Engineer: The target is a DUF3887 domain-containing protein from unclassified Colwellia: MKKINNIIAISIAALLLSACSNPQDDAVTIASKVCKNIKRGYFAEMDKYALKSVYEDQMDENVPSFGRSLLRTIRKEYNCEIREVKANDDESTFKVYFVKFPKLTIQETENGFKAIKIGSELSNLKFKFE

The starting design is an antibody Fv: VH: DVQLQESGPGLVKPSQSLSLTCSVTGYSITRFYLDNWIRQFPGNKLEWMGYILFFGITGYNPSLKNRVSITRDTSKNQFFLKLNSVTAEDTARYYCTRTSERSLYWGQGTLVTVSA VL: DIVMTQSQKFMSTSVGDRVSITCKASQNVYNYLAWYQQKPGQSPKLLIYSASNRYTGVPDRFTGSGSGTDFTLTINNMKSEDLADYFCQQMDESPYTFGAGTKLELK

A model of the two together, with the target as the first chain:
Amino acid sequence: MKKINNIIAISIAALLLSACSNPQDDAVTIASKVCKNIKRGYFAEMDKYALKSVYEDQMDENVPSFGRSLLRTIRKEYNCEIREVKANDDESTFKVYFVKFPKLTIQETENGFKAIKIGSELSNLKFKFE
Amino acid sequence: DVQLQESGPGLVKPSQSLSLTCSVTGYSITRFYLDNWIRQFPGNKLEWMGYILFFGITGYNPSLKNRVSITRDTSKNQFFLKLNSVTAEDTARYYCTRTSERSLYWGQGTLVTVSA
Amino acid sequence: DIVMTQSQKFMSTSVGDRVSITCKASQNVYNYLAWYQQKPGQSPKLLIYSASNRYTGVPDRFTGSGSGTDFTLTINNMKSEDLADYFCQQMDESPYTFGAGTKLELK
């Protein structure tokens, strides 16, 4: 009886820990999915993980033929291994740094954590060179 | 219209470092790009030296990785090549390029001679 | 490193000819192959990307073909302004290596 109760207690504690979600773990999961999906060219479920502005410019349908060739080269160079995570004071916003991918800003929204920004301002805006 | 222009010393002594600047001017709408250094030896052989991606990560030709570094200053729209410990075999015309989603731009190239 | 071989260093041709320049990769590069034209005193100019797509502004007499390891640039109705050096470059994996070039000359 004691061993069975300990196994049940451990299982219940594991479920309670799962039910108490860790904001950093949630943000890391979102960031990893965003990077992997962009690297693979899969965009069908991206609205679950990111604002459209984070990924829409890299969708093949939004890129001319020449740009698709460049994107293939860039995607091959991406590496989605996470090397650092930084949180703001209340853990509502995270910056996730990868080995070879633009950093992601992950923010709590009414629909859960989502990537809201990719890279610096230059990565999220059209570039102008004057 | 986008233009790339290489600049730097045309003569470098052996064992020293070669430093070049690529200045990017003009107007282009792009979210992603790949900036490269490519050199052309006497006899016309072309060699890709390395890139810097739009988010600042670099990749280098393994034959040069111990000697080459590529950096940038995005506020000035410039990127740079440094090649250490040069020899006469590094004498070449050095080109900078930018590949954007719509266009490939080449600089006119700058000749660098390595001689004592 | 992927070795790109252009077996003909020089090719003699005449205006009006159909000219084919070949490039062979030491391993499969799929269709990730570019062709460049270079005239004396100029930087290279992109002609063909992804093996068969003409870059903007390139005349339709230039066609690229092939996949895998064997690639061809064809110039139909060769013109005097087409006398130049032609290079292939693989874009499949780093380092992005070039062929040694083929120079078109008048007979």

How does it sit?

Analyst: All structures and outcomes here are computed, from a structure prediction model's rating of the interface, rather than measured. Numbering is sequential along each chain.

The Fv gathers around the target's helical stretch from Ser65 to Glu77. Heavy-chain residues cover target Leu70, Leu71 and Ile74 and reach neighbouring loops, while both chains meet target Phe66. Salt bridges join heavy-chain Arg31 to target Asp57, and light-chain Asp92 to target Arg72 and Lys76.

Engineer: Heavy-chain Arg102, in CDR-H3, rests on target Pro64. Does Arg102Tyr hold on as well?

Analyst: Yes, and it is predicted to hold better, so it becomes the working design. Tyrosine keeps that contact, and its flat ring probably suits proline.

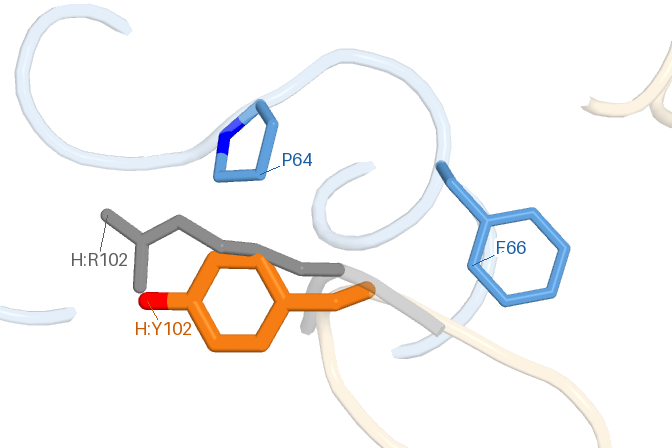
Heavy-chain Arg102Tyr beside target Pro64 and Phe66, with the old side chain gray, the new one orange and target residues blue. Each close-up shows one of several predicted models, with close polar atoms joined by dashes; the text follows the consensus of the predictions, so the two can differ.

Engineer: Heavy-chain Phe32, in CDR-H1, now touches target Asp57, Gln58 and Leu71. Does Phe32Ala enhance binding?

Analyst: No, predicted binding falls sharply. Alanine only grazes target Leu70, and several CDR-H2 contacts disappear. Removing the ring probably leaves a gap.

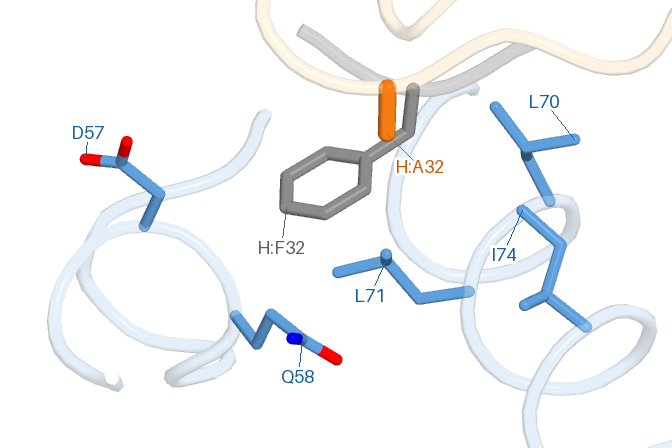
Heavy-chain Phe32Ala among target Asp57, Gln58, Leu70 and Leu71.

Engineer: Next door, heavy-chain Tyr33 lies against target Phe127. With heavy-chain Phe32Leu and Tyr33Val together, is the complex more or less stable?

Analyst: Less stable, in the prediction. Leucine meets target Leu71 and Ile74, and valine retains target Phe127. Smaller hydrophobic groups may fill the space less well, though neither change can be singled out.

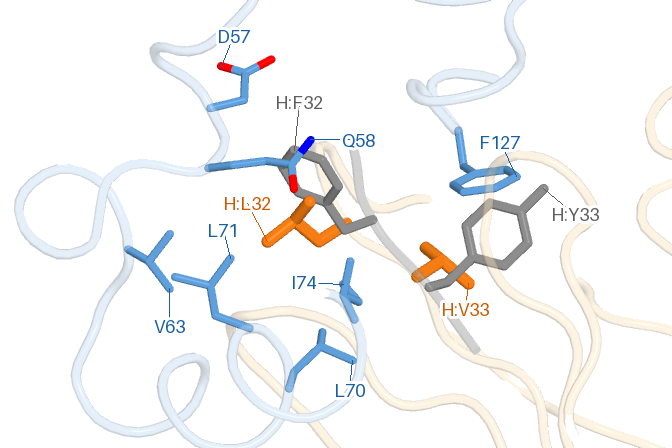
Heavy-chain Phe32Leu and Tyr33Val with target Leu71, Ile74 and Phe127.

Engineer: Light-chain Tyr49, in the framework, hydrogen-bonds to target Ser65 and touches target Phe66 and Ser69. True or false: Tyr49Ile binds about as well as the working design?

Analyst: False; it is predicted to bind worse. Isoleucine keeps only the Phe66 contact, suggesting that tyrosine's reach and hydroxyl are useful.

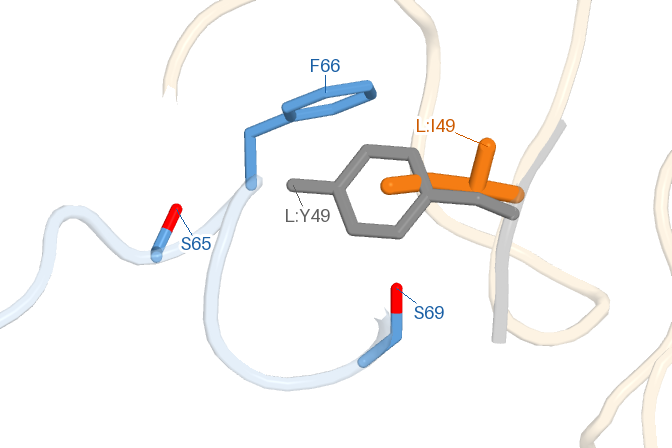
Light-chain Tyr49Ile beside target Ser65, Phe66 and Ser69.

Engineer: Heavy-chain Phe55, in CDR-H2, nestles against target Tyr78, Lys100, Phe101 and Pro102. Light-chain Tyr32, in CDR-L1, hydrogen-bonds to target Arg72. Does Phe55Leu plus Tyr32Asn hold on as well?

Analyst: No, the modelled hold is far weaker. Leucine reaches only target Pro102, asparagine finds no lasting partner, and the Fv shifts. Either lost ring could be responsible.

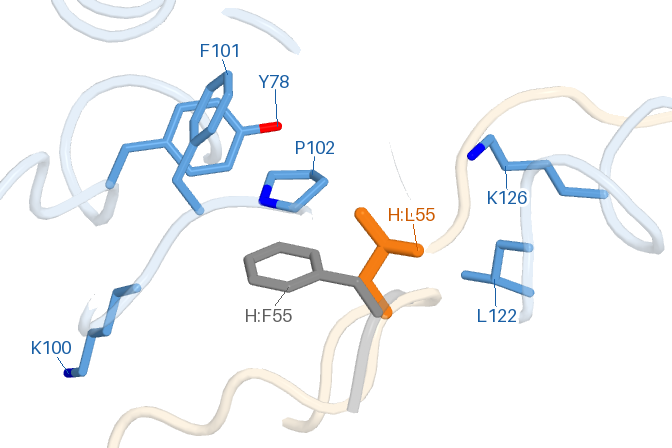
Heavy-chain Phe55Leu with target Tyr78, Lys100, Phe101 and Pro102.

Engineer: Heavy-chain Ile57, also in CDR-H2, touches target Lys100. Does Ile57Ser enhance binding?

Analyst: Yes, predicted binding improves, and the change joins the working design. Serine still touches the lysine, and heavy-chain Arg31 gains a hydrogen bond to target Asn62's backbone. A small polar group may be a better neighbour for lysine's charge.

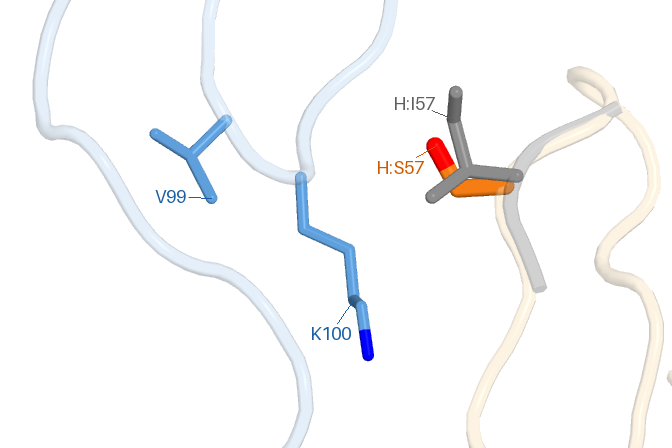
Heavy-chain Ile57Ser beside target Val99 and Lys100.

Engineer: Heavy-chain Phe32 now rests on target Leu71. Would Phe32Asp make the complex more or less stable?

Analyst: Much less stable, as computed. Aspartate hydrogen-bonds to target Gln58 and touches target Ile74, but the Fv moves and heavy-chain Arg31 loses its salt bridge. A charge probably fits this largely hydrophobic patch poorly.

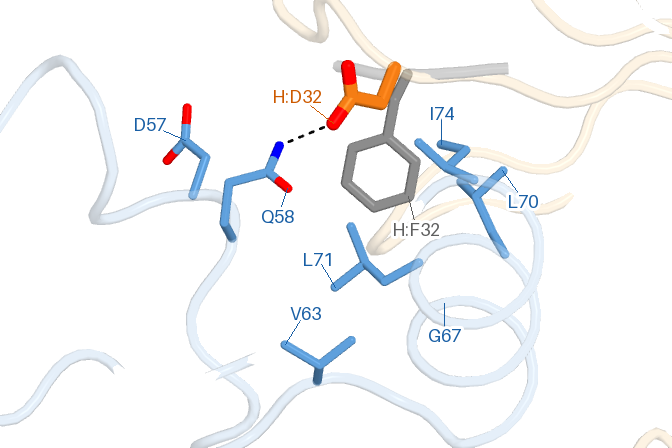
Heavy-chain Phe32Asp among target Asp57, Gln58, Leu71 and Ile74.

Engineer: Heavy-chain Phe55Val replaces the ring lying against target Tyr78 and Lys100 through Pro102. Binding stays about equal: true or false?

Analyst: False; predicted binding is far worse. Valine retains only target Pro102. This round isolates the position, suggesting that it takes a large side chain to span the pocket between helix and loop.

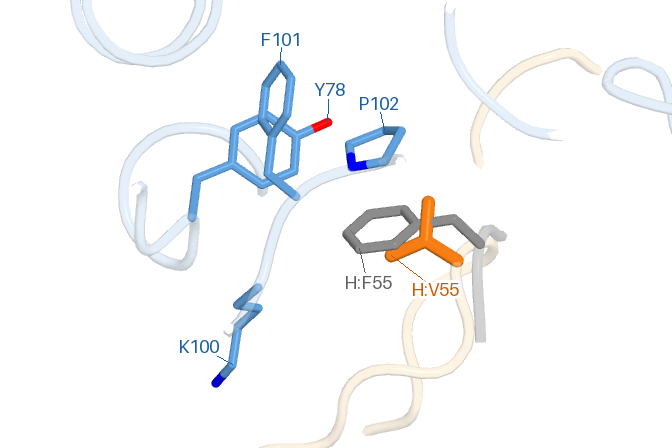
Heavy-chain Phe55Val with target Tyr78, Lys100, Phe101 and Pro102.

Engineer: Light-chain Asn31, in CDR-L1, just brushes target Arg72. Does Asn31Leu hold on as well?

Analyst: Yes, about as well in the prediction, so the working design stays. Leucine makes no consistent contact, and the position seems peripheral.

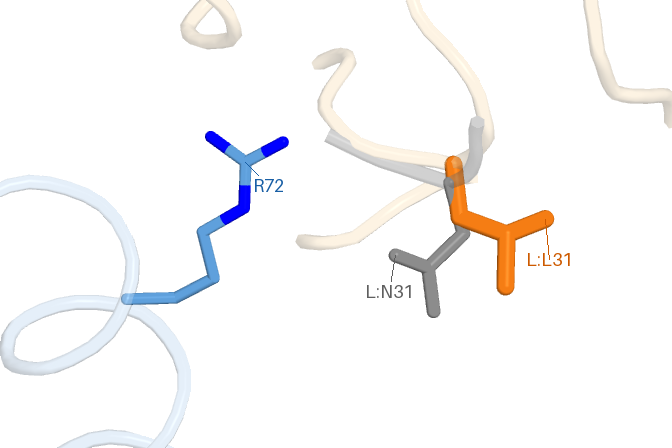
Light-chain Asn31Leu with target Arg72.

Engineer: Light-chain Tyr55, in CDR-L2, touches target Phe66. Light-chain Tyr96, in CDR-L3, meets target Thr73 and hydrogen-bonds to target Glu77. Does Tyr55Arg plus Tyr96Ile enhance binding?

Analyst: No, it reduces predicted binding. Arginine has no regular partner, isoleucine skims target Leu70, and the Fv repositions. Heavy-chain Tyr51 also loses its bond to target Glu77. Stripping that carboxylate of donors may be costly, but this round cannot separate the changes.

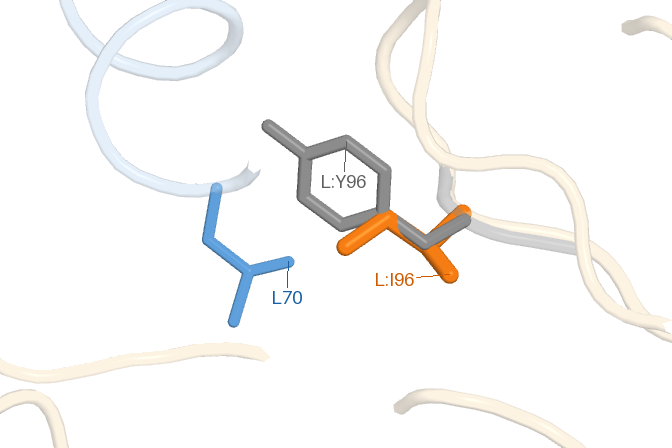
Light-chain Tyr96Ile near target Leu70, with the old binder laid onto the new pose.

Engineer: Heavy-chain Leu104, in CDR-H3, grazes target Phe66, and light-chain Tyr32 lies along target Arg72. With Leu104Phe and Tyr32Lys, is the complex more or less stable?

Analyst: Far less stable, as modelled. The Fv shifts, phenylalanine makes no lasting contact, and lysine only brushes target Ser69. Lysine near that arginine may be repelled, though the added heavy-chain bulk could also contribute.

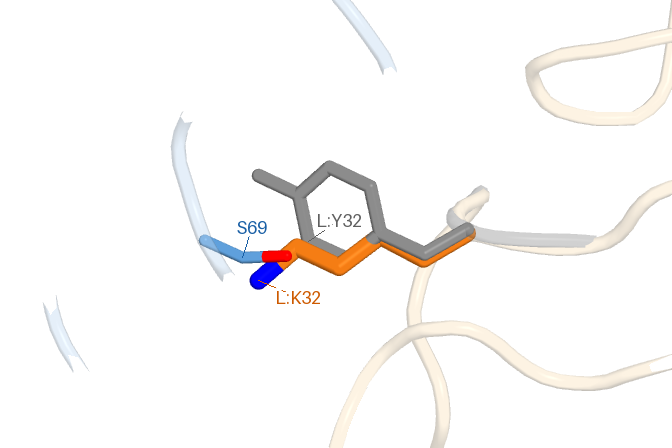
Light-chain Tyr32Lys near target Ser69, with the old binder laid onto the new pose.

Engineer: Heavy-chain Glu101, in CDR-H3, bonds backbone to backbone with target Gly67, while light-chain Tyr96 engages target Thr73 and Glu77. True or false: Glu101Arg plus Tyr96Leu leaves binding about equal?

Analyst: False; it is predicted to bind far worse. In a shifted pose, arginine hydrogen-bonds to target Asn62 and the backbone of target Glu61, and leucine meets target Leu70. Both tyrosine bonds to target Glu77 vanish again, a plausible cost alongside the charge reversal.

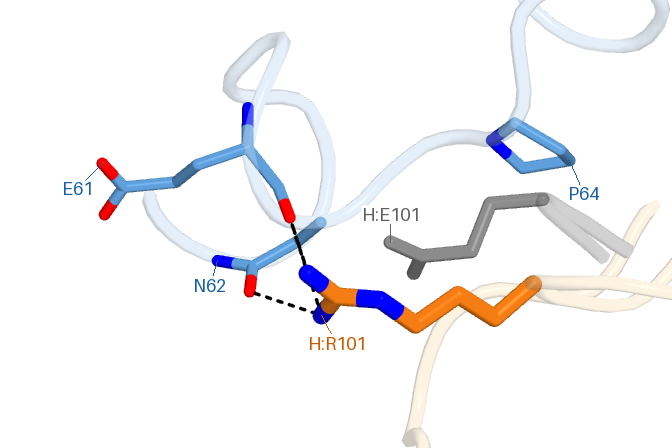
Heavy-chain Glu101Arg near target Glu61, Asn62 and Pro64, with the old binder laid onto the new pose.

Engineer: Heavy-chain Phe55 occupies the pocket by target Tyr78, and heavy-chain Tyr102 covers target Pro64. Does Phe55Tyr plus Tyr102Gly hold on as well?

Analyst: No, the predicted hold is far weaker. The placement is too uncertain for contacts to explain why.

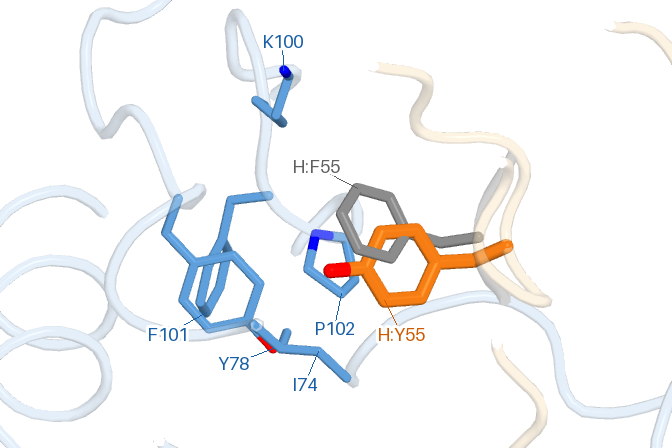
Heavy-chain Phe55Tyr near target Tyr78, Phe101 and Pro102, with the variant laid onto the earlier design's pose.

Engineer: Light-chain Tyr55 leans on target Phe66. Does Tyr55Val alone enhance binding?

Analyst: No, predicted binding is essentially unaltered, and tyrosine stays. Valine loses the contact, perhaps cheaply because other residues also cover target Phe66.

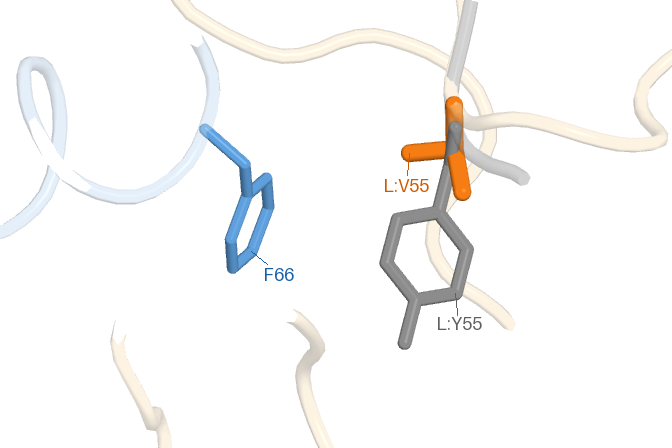
Light-chain Tyr55Val with target Phe66.

Engineer: And with light-chain Tyr55Asn at that same contact, is the complex more or less stable?

Analyst: About equally stable in the model, so it is not adopted. Asparagine hardly reaches target Phe66, and light-chain Tyr49 loses its hydrogen bond. This tolerance hints that Tyr96Ile drives the loss when paired with Tyr55Arg, although arginine could carry its own penalty.

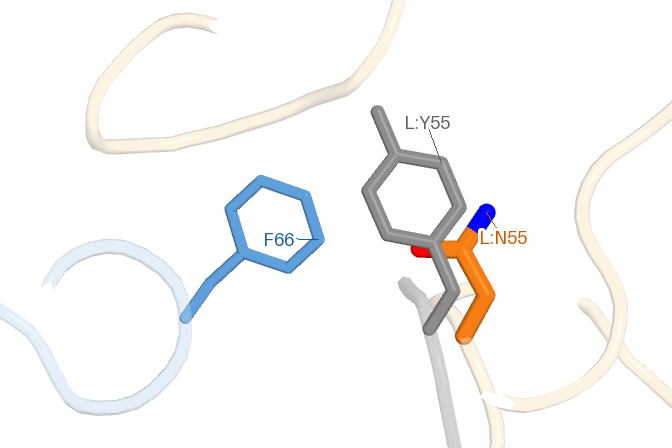
Light-chain Tyr55Asn with target Phe66.

Engineer: Heavy-chain Arg31, in CDR-H1, pairs with target Asp57 and bonds to target Asn62's backbone. Heavy-chain Thr99, in CDR-H3, touches target Phe66 and Leu70. True or false: Arg31Lys plus Thr99Trp binds about like the working design?

Analyst: False; predicted binding is better, and both changes are kept. Lysine preserves the salt bridge but drops the backbone bond. Tryptophan keeps threonine's contacts and adds target Ser69 and Thr73. Broader coverage of the helix is a plausible reason, though neither change is tested alone.

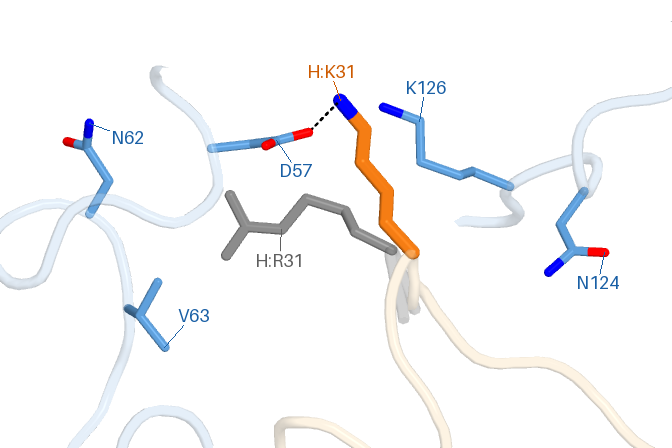
Heavy-chain Arg31Lys with target Asp57 and Asn62.

Engineer: Which design comes out best overall?

Analyst: The one carrying heavy-chain Arg31Lys, Ile57Ser, Thr99Trp and Arg102Tyr. It is predicted to bind far better than the start, with a confidently modelled interface: VH: DVQLQESGPGLVKPSQSLSLTCSVTGYSITKFYLDNWIRQFPGNKLEWMGYILFFGSTGYNPSLKNRVSITRDTSKNQFFLKLNSVTAEDTARYYCTRWSEYSLYWGQGTLVTVSA VL: DIVMTQSQKFMSTSVGDRVSITCKASQNVYNYLAWYQQKPGQSPKLLIYSASNRYTGVPDRFTGSGSGTDFTLTINNMKSEDLADYFCQQMDESPYTFGAGTKLELK

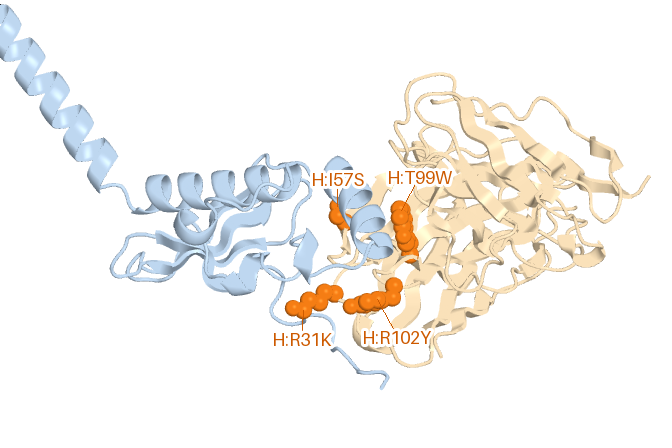
The final complex, with the target pale blue, the binder pale orange and side chains that differ from the start as orange spheres.

Engineer: What does this target want from a binder?

Analyst: The predictions favor aromatic coverage of the helix and adjoining loops. Heavy-chain Phe32 and Phe55 are the clearest cases, joined by light-chain Tyr49 and by heavy-chain Tyr102 on target Pro64. Paired changes also support, less directly, heavy-chain Trp99 along the helix, light-chain Tyr32 on target Arg72, and light-chain Tyr96 bonding to target Glu77.

Around those rings, they favor a small polar residue at heavy-chain 57, and the best design retains a positive charge facing target Asp57 and a negative one facing target Arg72 and Lys76. Light-chain 31 and 55 have some latitude. Avoid shrinking heavy-chain Phe32, heavy-chain Phe55 or light-chain Tyr49, putting an acid at heavy-chain 32, or depriving target Glu77 of its hydrogen-bond partners.